Side-chain changes in a minibinder for a polymer-forming cytoskeletal protein

The target is a polymer-forming cytoskeletal protein from Candidatus Pelagibacteraceae: MSSSNSLLLSDVELKGKITEKDDIILGCKFDGNIVASKVNVSDSAIINGDINANEIEVNGKINGSLAAKKVKINSGCNFEGDVVGESISIQEGANIKIQALTKKGV

The starting design is a 79-residue minibinder: DSPDGRLALEMYREGGITYLTIETDEEDEKDFKEFAKRILDLPDKTFDAIMKAFRKMRKSGKKSATLEFDSKNRLIKLD

Every structure and binding effect described here is computed, not measured.

The site covers the target's strands and loops from Val84 onward, so residues numbered 84 or higher are the target's, and all lower numbers here are the binder's. The binder's first strand pairs with a target strand, with backbone hydrogen bonds from Gly5, Leu7, Leu9 and Met11 to Thr102, Ala100, Ile98 and Ile96. Its first helix and the following loop meet Ile88 and Ser89. Each variant is built on, and compared with, the best design so far, called the parent sequence.

What happens when the first strand takes two changes, Asp4 to Tyr and Ala8 to Asn? The pair is predicted to be beneficial, and both enter the parent sequence. Asp4 only grazes the target, whereas the broad ring of Tyr4 lies against Leu101, Thr102 and Lys103. Asn8 meets Gln99 more fully than alanine does, and Pro3 gains a backbone hydrogen bond to Lys104. Better packing probably helps, though this variant cannot divide the credit.

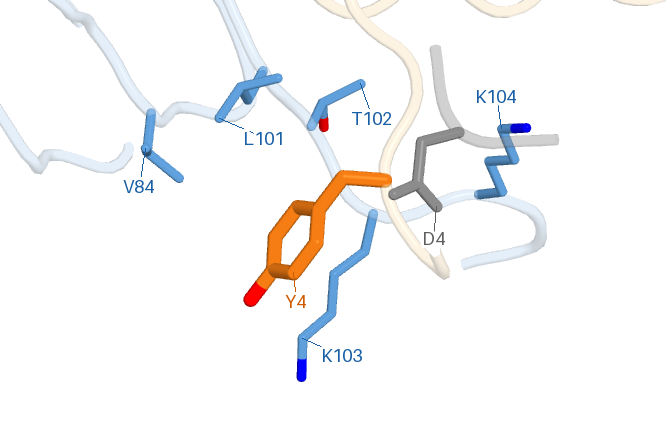
Asp4 to Tyr beside target Leu101, Thr102 and Lys103, with the old side chain gray, the new one orange and target residues blue. Throughout, dashed lines are the polar contacts of just the one model drawn; the text goes by what most predictions agree on, which may be fewer bonds.

How about Tyr4 to Glu? The prediction is deleterious, so tyrosine stays. Glutamate reaches target Lys103 and Lys104 but gives up Leu101 and Thr102, and Pro3 loses its backbone bond. A negative charge near the lysines seems a poor trade for the ring's packing.

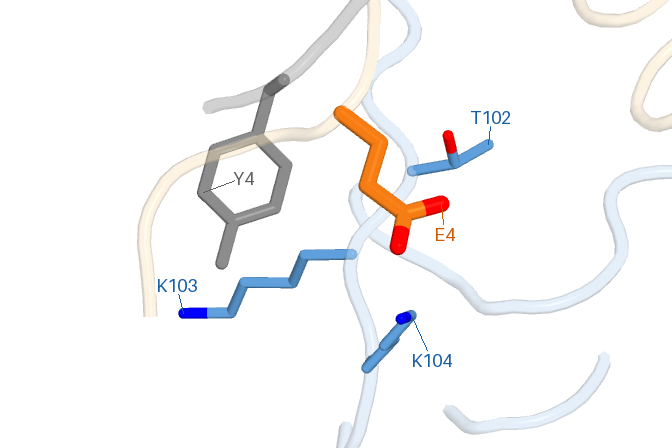
Tyr4 to Glu near target Thr102, Lys103 and Lys104, with the old binder overlaid on the new pose.

What does Arg6 to Tyr do, further along the strand? It is predicted to be strongly deleterious and is dropped. Arg6 rests against target Gln99 and Leu101, while the variant cannot be placed reliably on the target. A long, flexible side chain may fit better than a rigid ring, but there are no trustworthy new contacts to check.

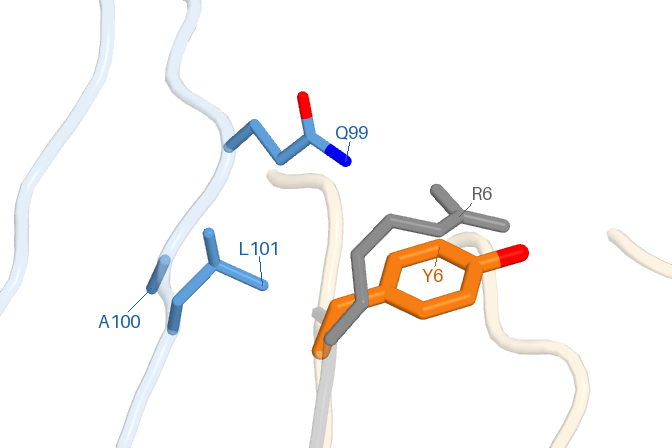
Arg6 to Tyr beside target Gln99, Ala100 and Leu101.

And Ser2 to Glu, in the opening loop? The predicted effect is neutral, and the parent sequence stands. Either residue only brushes target Lys104, so the added charge apparently finds no firm partner.

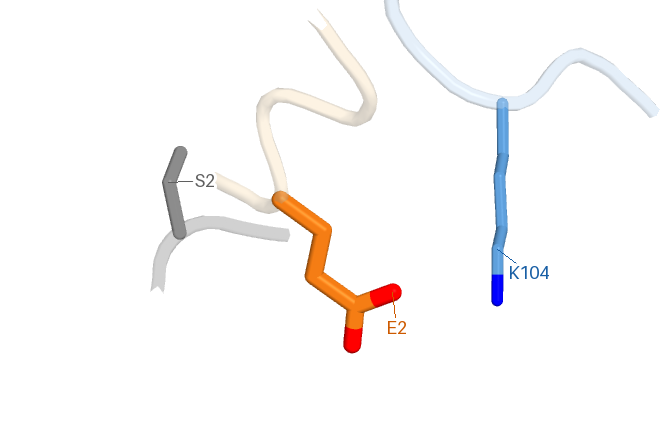
Ser2 to Glu near target Lys104, with the old binder overlaid on the new pose.

How does the first helix take Ile39 to Tyr? This change is predicted to be strongly deleterious, and isoleucine remains. Ile39 nestles against target Ile88 and Thr102 and shares a backbone hydrogen bond with Ile88. With tyrosine, no dependable arrangement of the complex emerges, perhaps because the ring does not fit the space.

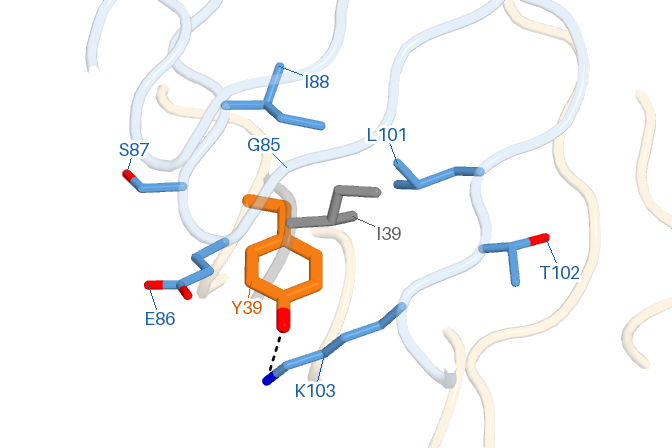
Ile39 to Tyr among target residues including Ile88 and Thr102.

What comes of Thr46 to Met in the second helix? It is predicted to be beneficial and is carried forward. Threonine makes no consistent contact with the target, while the longer methionine just reaches Glu92. It may fill space at the rim of the interface, though so light a touch hardly explains the gain.

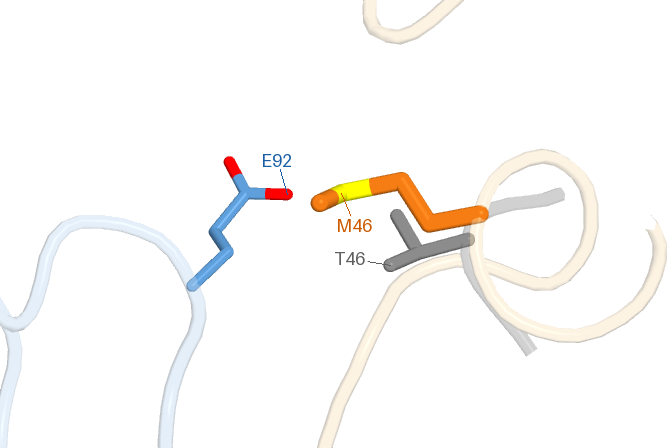
Thr46 to Met near target Glu92, with the old binder overlaid on the new pose.

What if Ile39 to Val is combined with Leu40 to Tyr in the adjoining loop? Together they are predicted to be strongly deleterious, and neither is kept. In the parent sequence, Ile39 contacts target Ile88 and Thr102, its backbone now bonding to Ile90, and Leu40 leans on Ile90. Val39 meets Ala100 instead, and Tyr40 only skims Ile88. New hydrogen bonds from Arg38 to Ile88 and Asp41 to Ser89 apparently cannot replace the lost hydrophobic packing. Either change, or both, could be responsible.

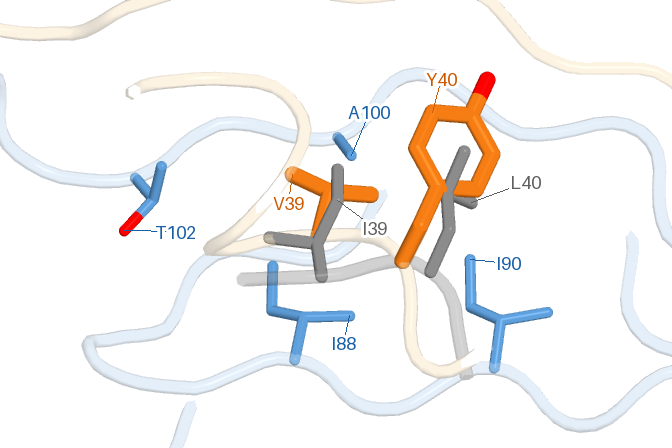
Ile39 to Val and Leu40 to Tyr beside target Ile88, Ile90, Ala100 and Thr102.

How does Arg38 to Trp fare in the first helix? The prediction is strongly deleterious, so arginine stays. Arg38 hydrogen-bonds to target Thr102 and the backbone of Lys103. Tryptophan lies against Glu86 and Val106 instead, suggesting that bulk cannot substitute for those polar links.

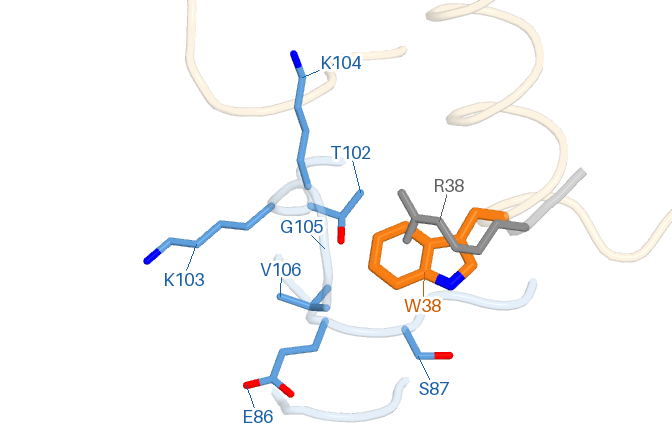
Arg38 to Trp among target residues including Glu86, Thr102, Lys103 and Val106.

Back on the first strand, what about Tyr12 to Leu? It is predicted to be deleterious and is set aside. Tyrosine lightly touches target Ala94 and Asn95, and leucine actually sits more snugly against Asn95, so the contacts do not explain the loss.

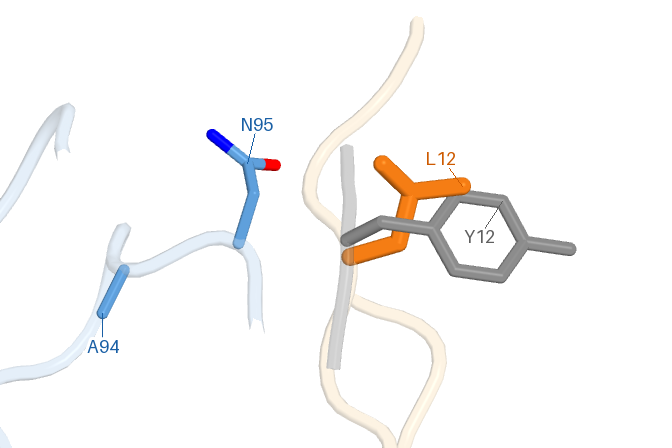
Tyr12 to Leu beside target Ala94 and Asn95.

What does Pro3 to Glu do in the opening loop? The change is predicted to be beneficial and joins the parent sequence. Glu3 keeps the backbone bond to target Lys104 while settling against Lys103 and forming a salt bridge with it. That charge pair likely outweighs Tyr4 losing contact with Leu101. Glutamate at positions 2 and 4 makes no such bridge, so placement seems to matter.

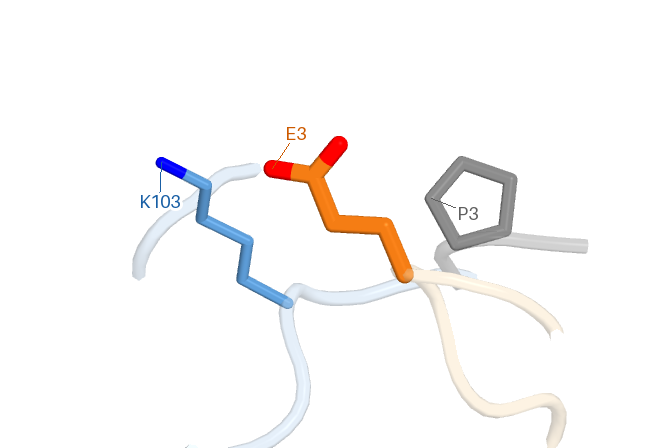
Pro3 to Glu beside target Lys103.

How about Arg38 to Gln? This one is predicted to be neutral, and arginine is retained. Both side chains hydrogen-bond to the backbone of target Lys103, and glutamine trades contact with Lys104 for a bond to the Gly105 backbone. Alongside the tryptophan result, this suggests that hydrogen bonding matters more here than positive charge.

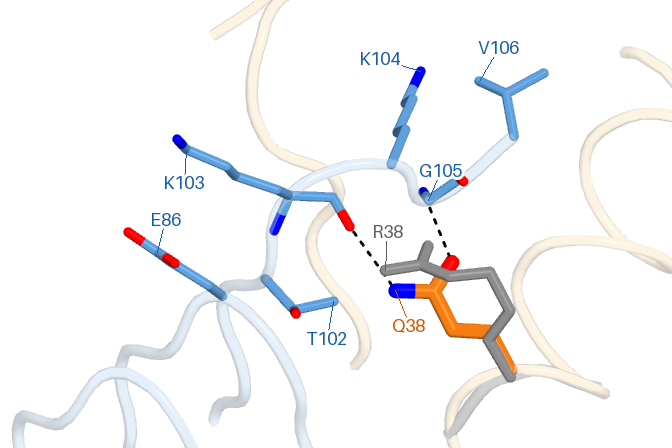
Arg38 to Gln among target residues including Lys103, Lys104 and Gly105.

What follows from Leu9 to Pro, within the paired strand? A strongly deleterious effect is predicted, so leucine stays. Proline keeps the contact with target Ile96 and a backbone bond to Ile98, and even adds packing against Ile98. Elsewhere, Arg6 loses Gln99 and Tyr4 regains Leu101. These shifts explain little, but proline lacks a backbone NH and has a constrained ring, so it may strain the strand.

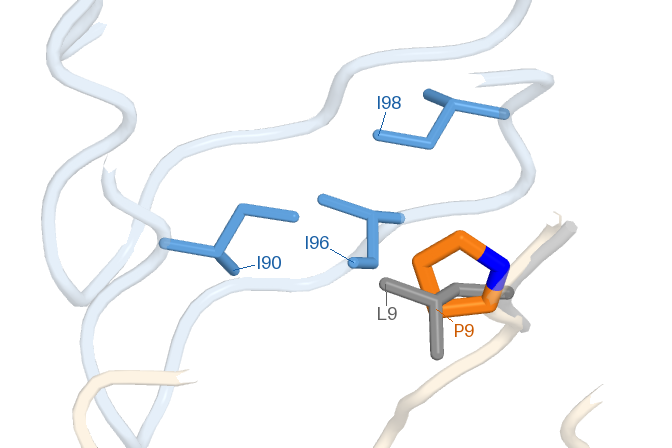
Leu9 to Pro beside target Ile90, Ile96 and Ile98.

What about reversing a charge in the first helix, Glu34 to Lys? The variant is predicted to be neutral and is not adopted. Neither residue keeps in contact with the target, which is probably why the charge matters little.

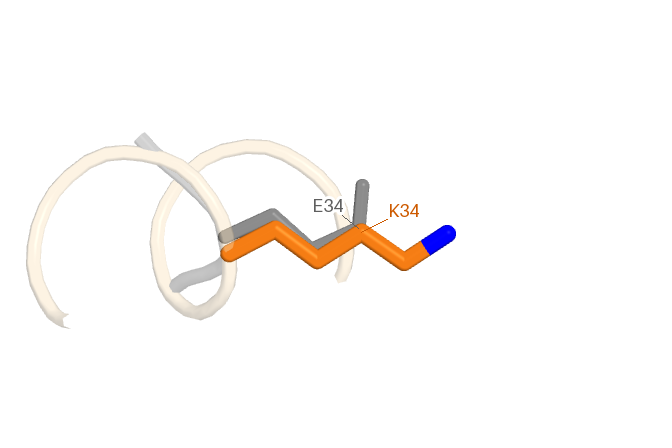
Glu34 to Lys, with no target residue close enough to draw.

How does the first strand take Leu7 to Glu? The change is predicted to be deleterious and is discarded. The backbone bond to target Ala100 survives, but neighbouring contacts shift: Leu9 moves from Ile96 to Ile98, Phe35 loses Thr102, and Tyr4 picks up Leu101. A charge in place of leucine may unsettle the surrounding hydrophobic packing.

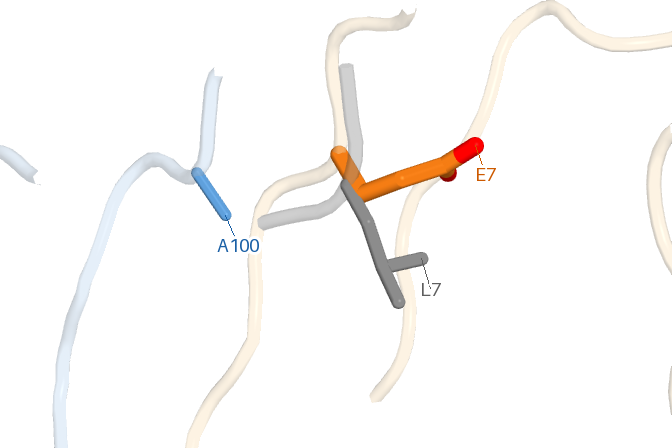
Leu7 to Glu beside target Ala100.

What happens with Phe35 to Leu in the first helix? It is predicted to be beneficial and enters the parent sequence. Leucine has less contact with target Thr102 than phenylalanine does, and Asp41 loses a backbone bond to Glu92. However, Leu9 gains packing against Ile98 and Ile39 against Ala100, while Arg38 forms a backbone bond with Ile88. The smaller side chain may let its neighbours settle onto the target.

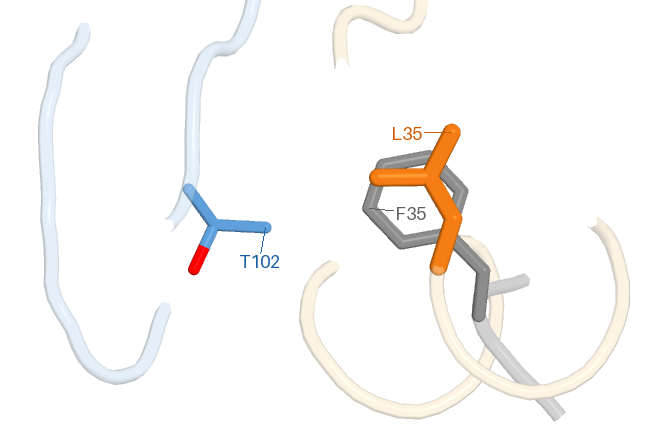
Phe35 to Leu beside target Thr102.

With Leu35 in place, what does Leu9 to Pro do? It is again predicted to be strongly deleterious, and leucine remains. Contacts with target Ile96 and Ile98 persist, but Arg38 loses its backbone bond to Ile88, Asp41 its packing against Ser89, and Leu42 its contact with Gln91. Strain in the strand may spread across the interface.

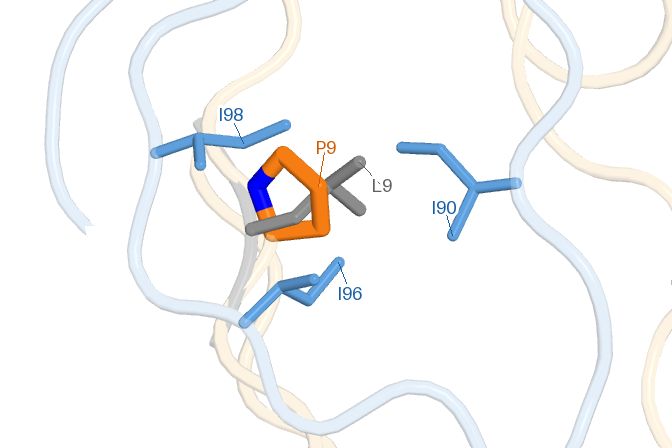
Leu9 to Pro in the Leu35 background, beside target Ile90, Ile96 and Ile98.

The best design overall carries Pro3 to Glu, Asp4 to Tyr, Ala8 to Asn, Phe35 to Leu and Thr46 to Met. Together these are predicted to be strongly beneficial relative to the start, and the interface is modelled with confidence.

Its sequence is: DSEYGRLNLEMYREGGITYLTIETDEEDEKDFKELAKRILDLPDKMFDAIMKAFRKMRKSGKKSATLEFDSKNRLIKLD

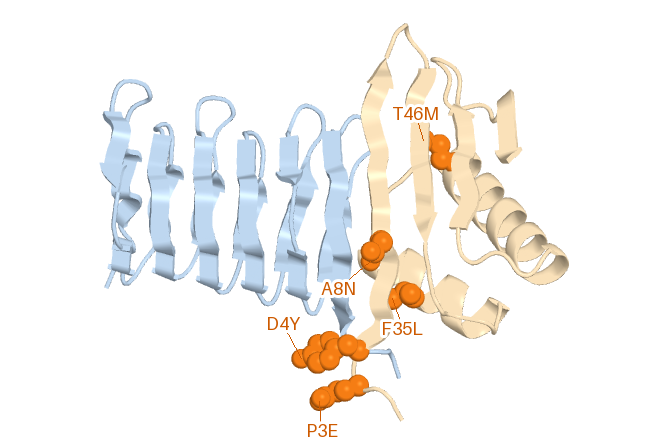
The final complex, with the target pale blue, the binder pale orange and side chains that differ from the start as orange spheres.

So what does this target want from a binder? The predictions favor a regular strand paired with target residues 96 to 102, with hydrophobic Leu7, Leu9 and Met11 along it. They prefer a ring at binder position 4, arginine at 6, tyrosine at 12, and an acid at 3 that reaches target Lys103. Asn8 lies against Gln99, although its separate contribution is untested.

Beside the strand, they favor aliphatic Ile39 and Leu40 against the target's Ile88 and Ile90 patch, a flexible hydrogen-bond donor at 38, leucine over phenylalanine at 35, and methionine at 46 near target Glu92. The changes tried at 2 and 34 make little predicted difference. The predictions argue against proline at 9, glutamate at 4 or 7, leucine at 12, and large aromatic rings at 6, 38 or 39.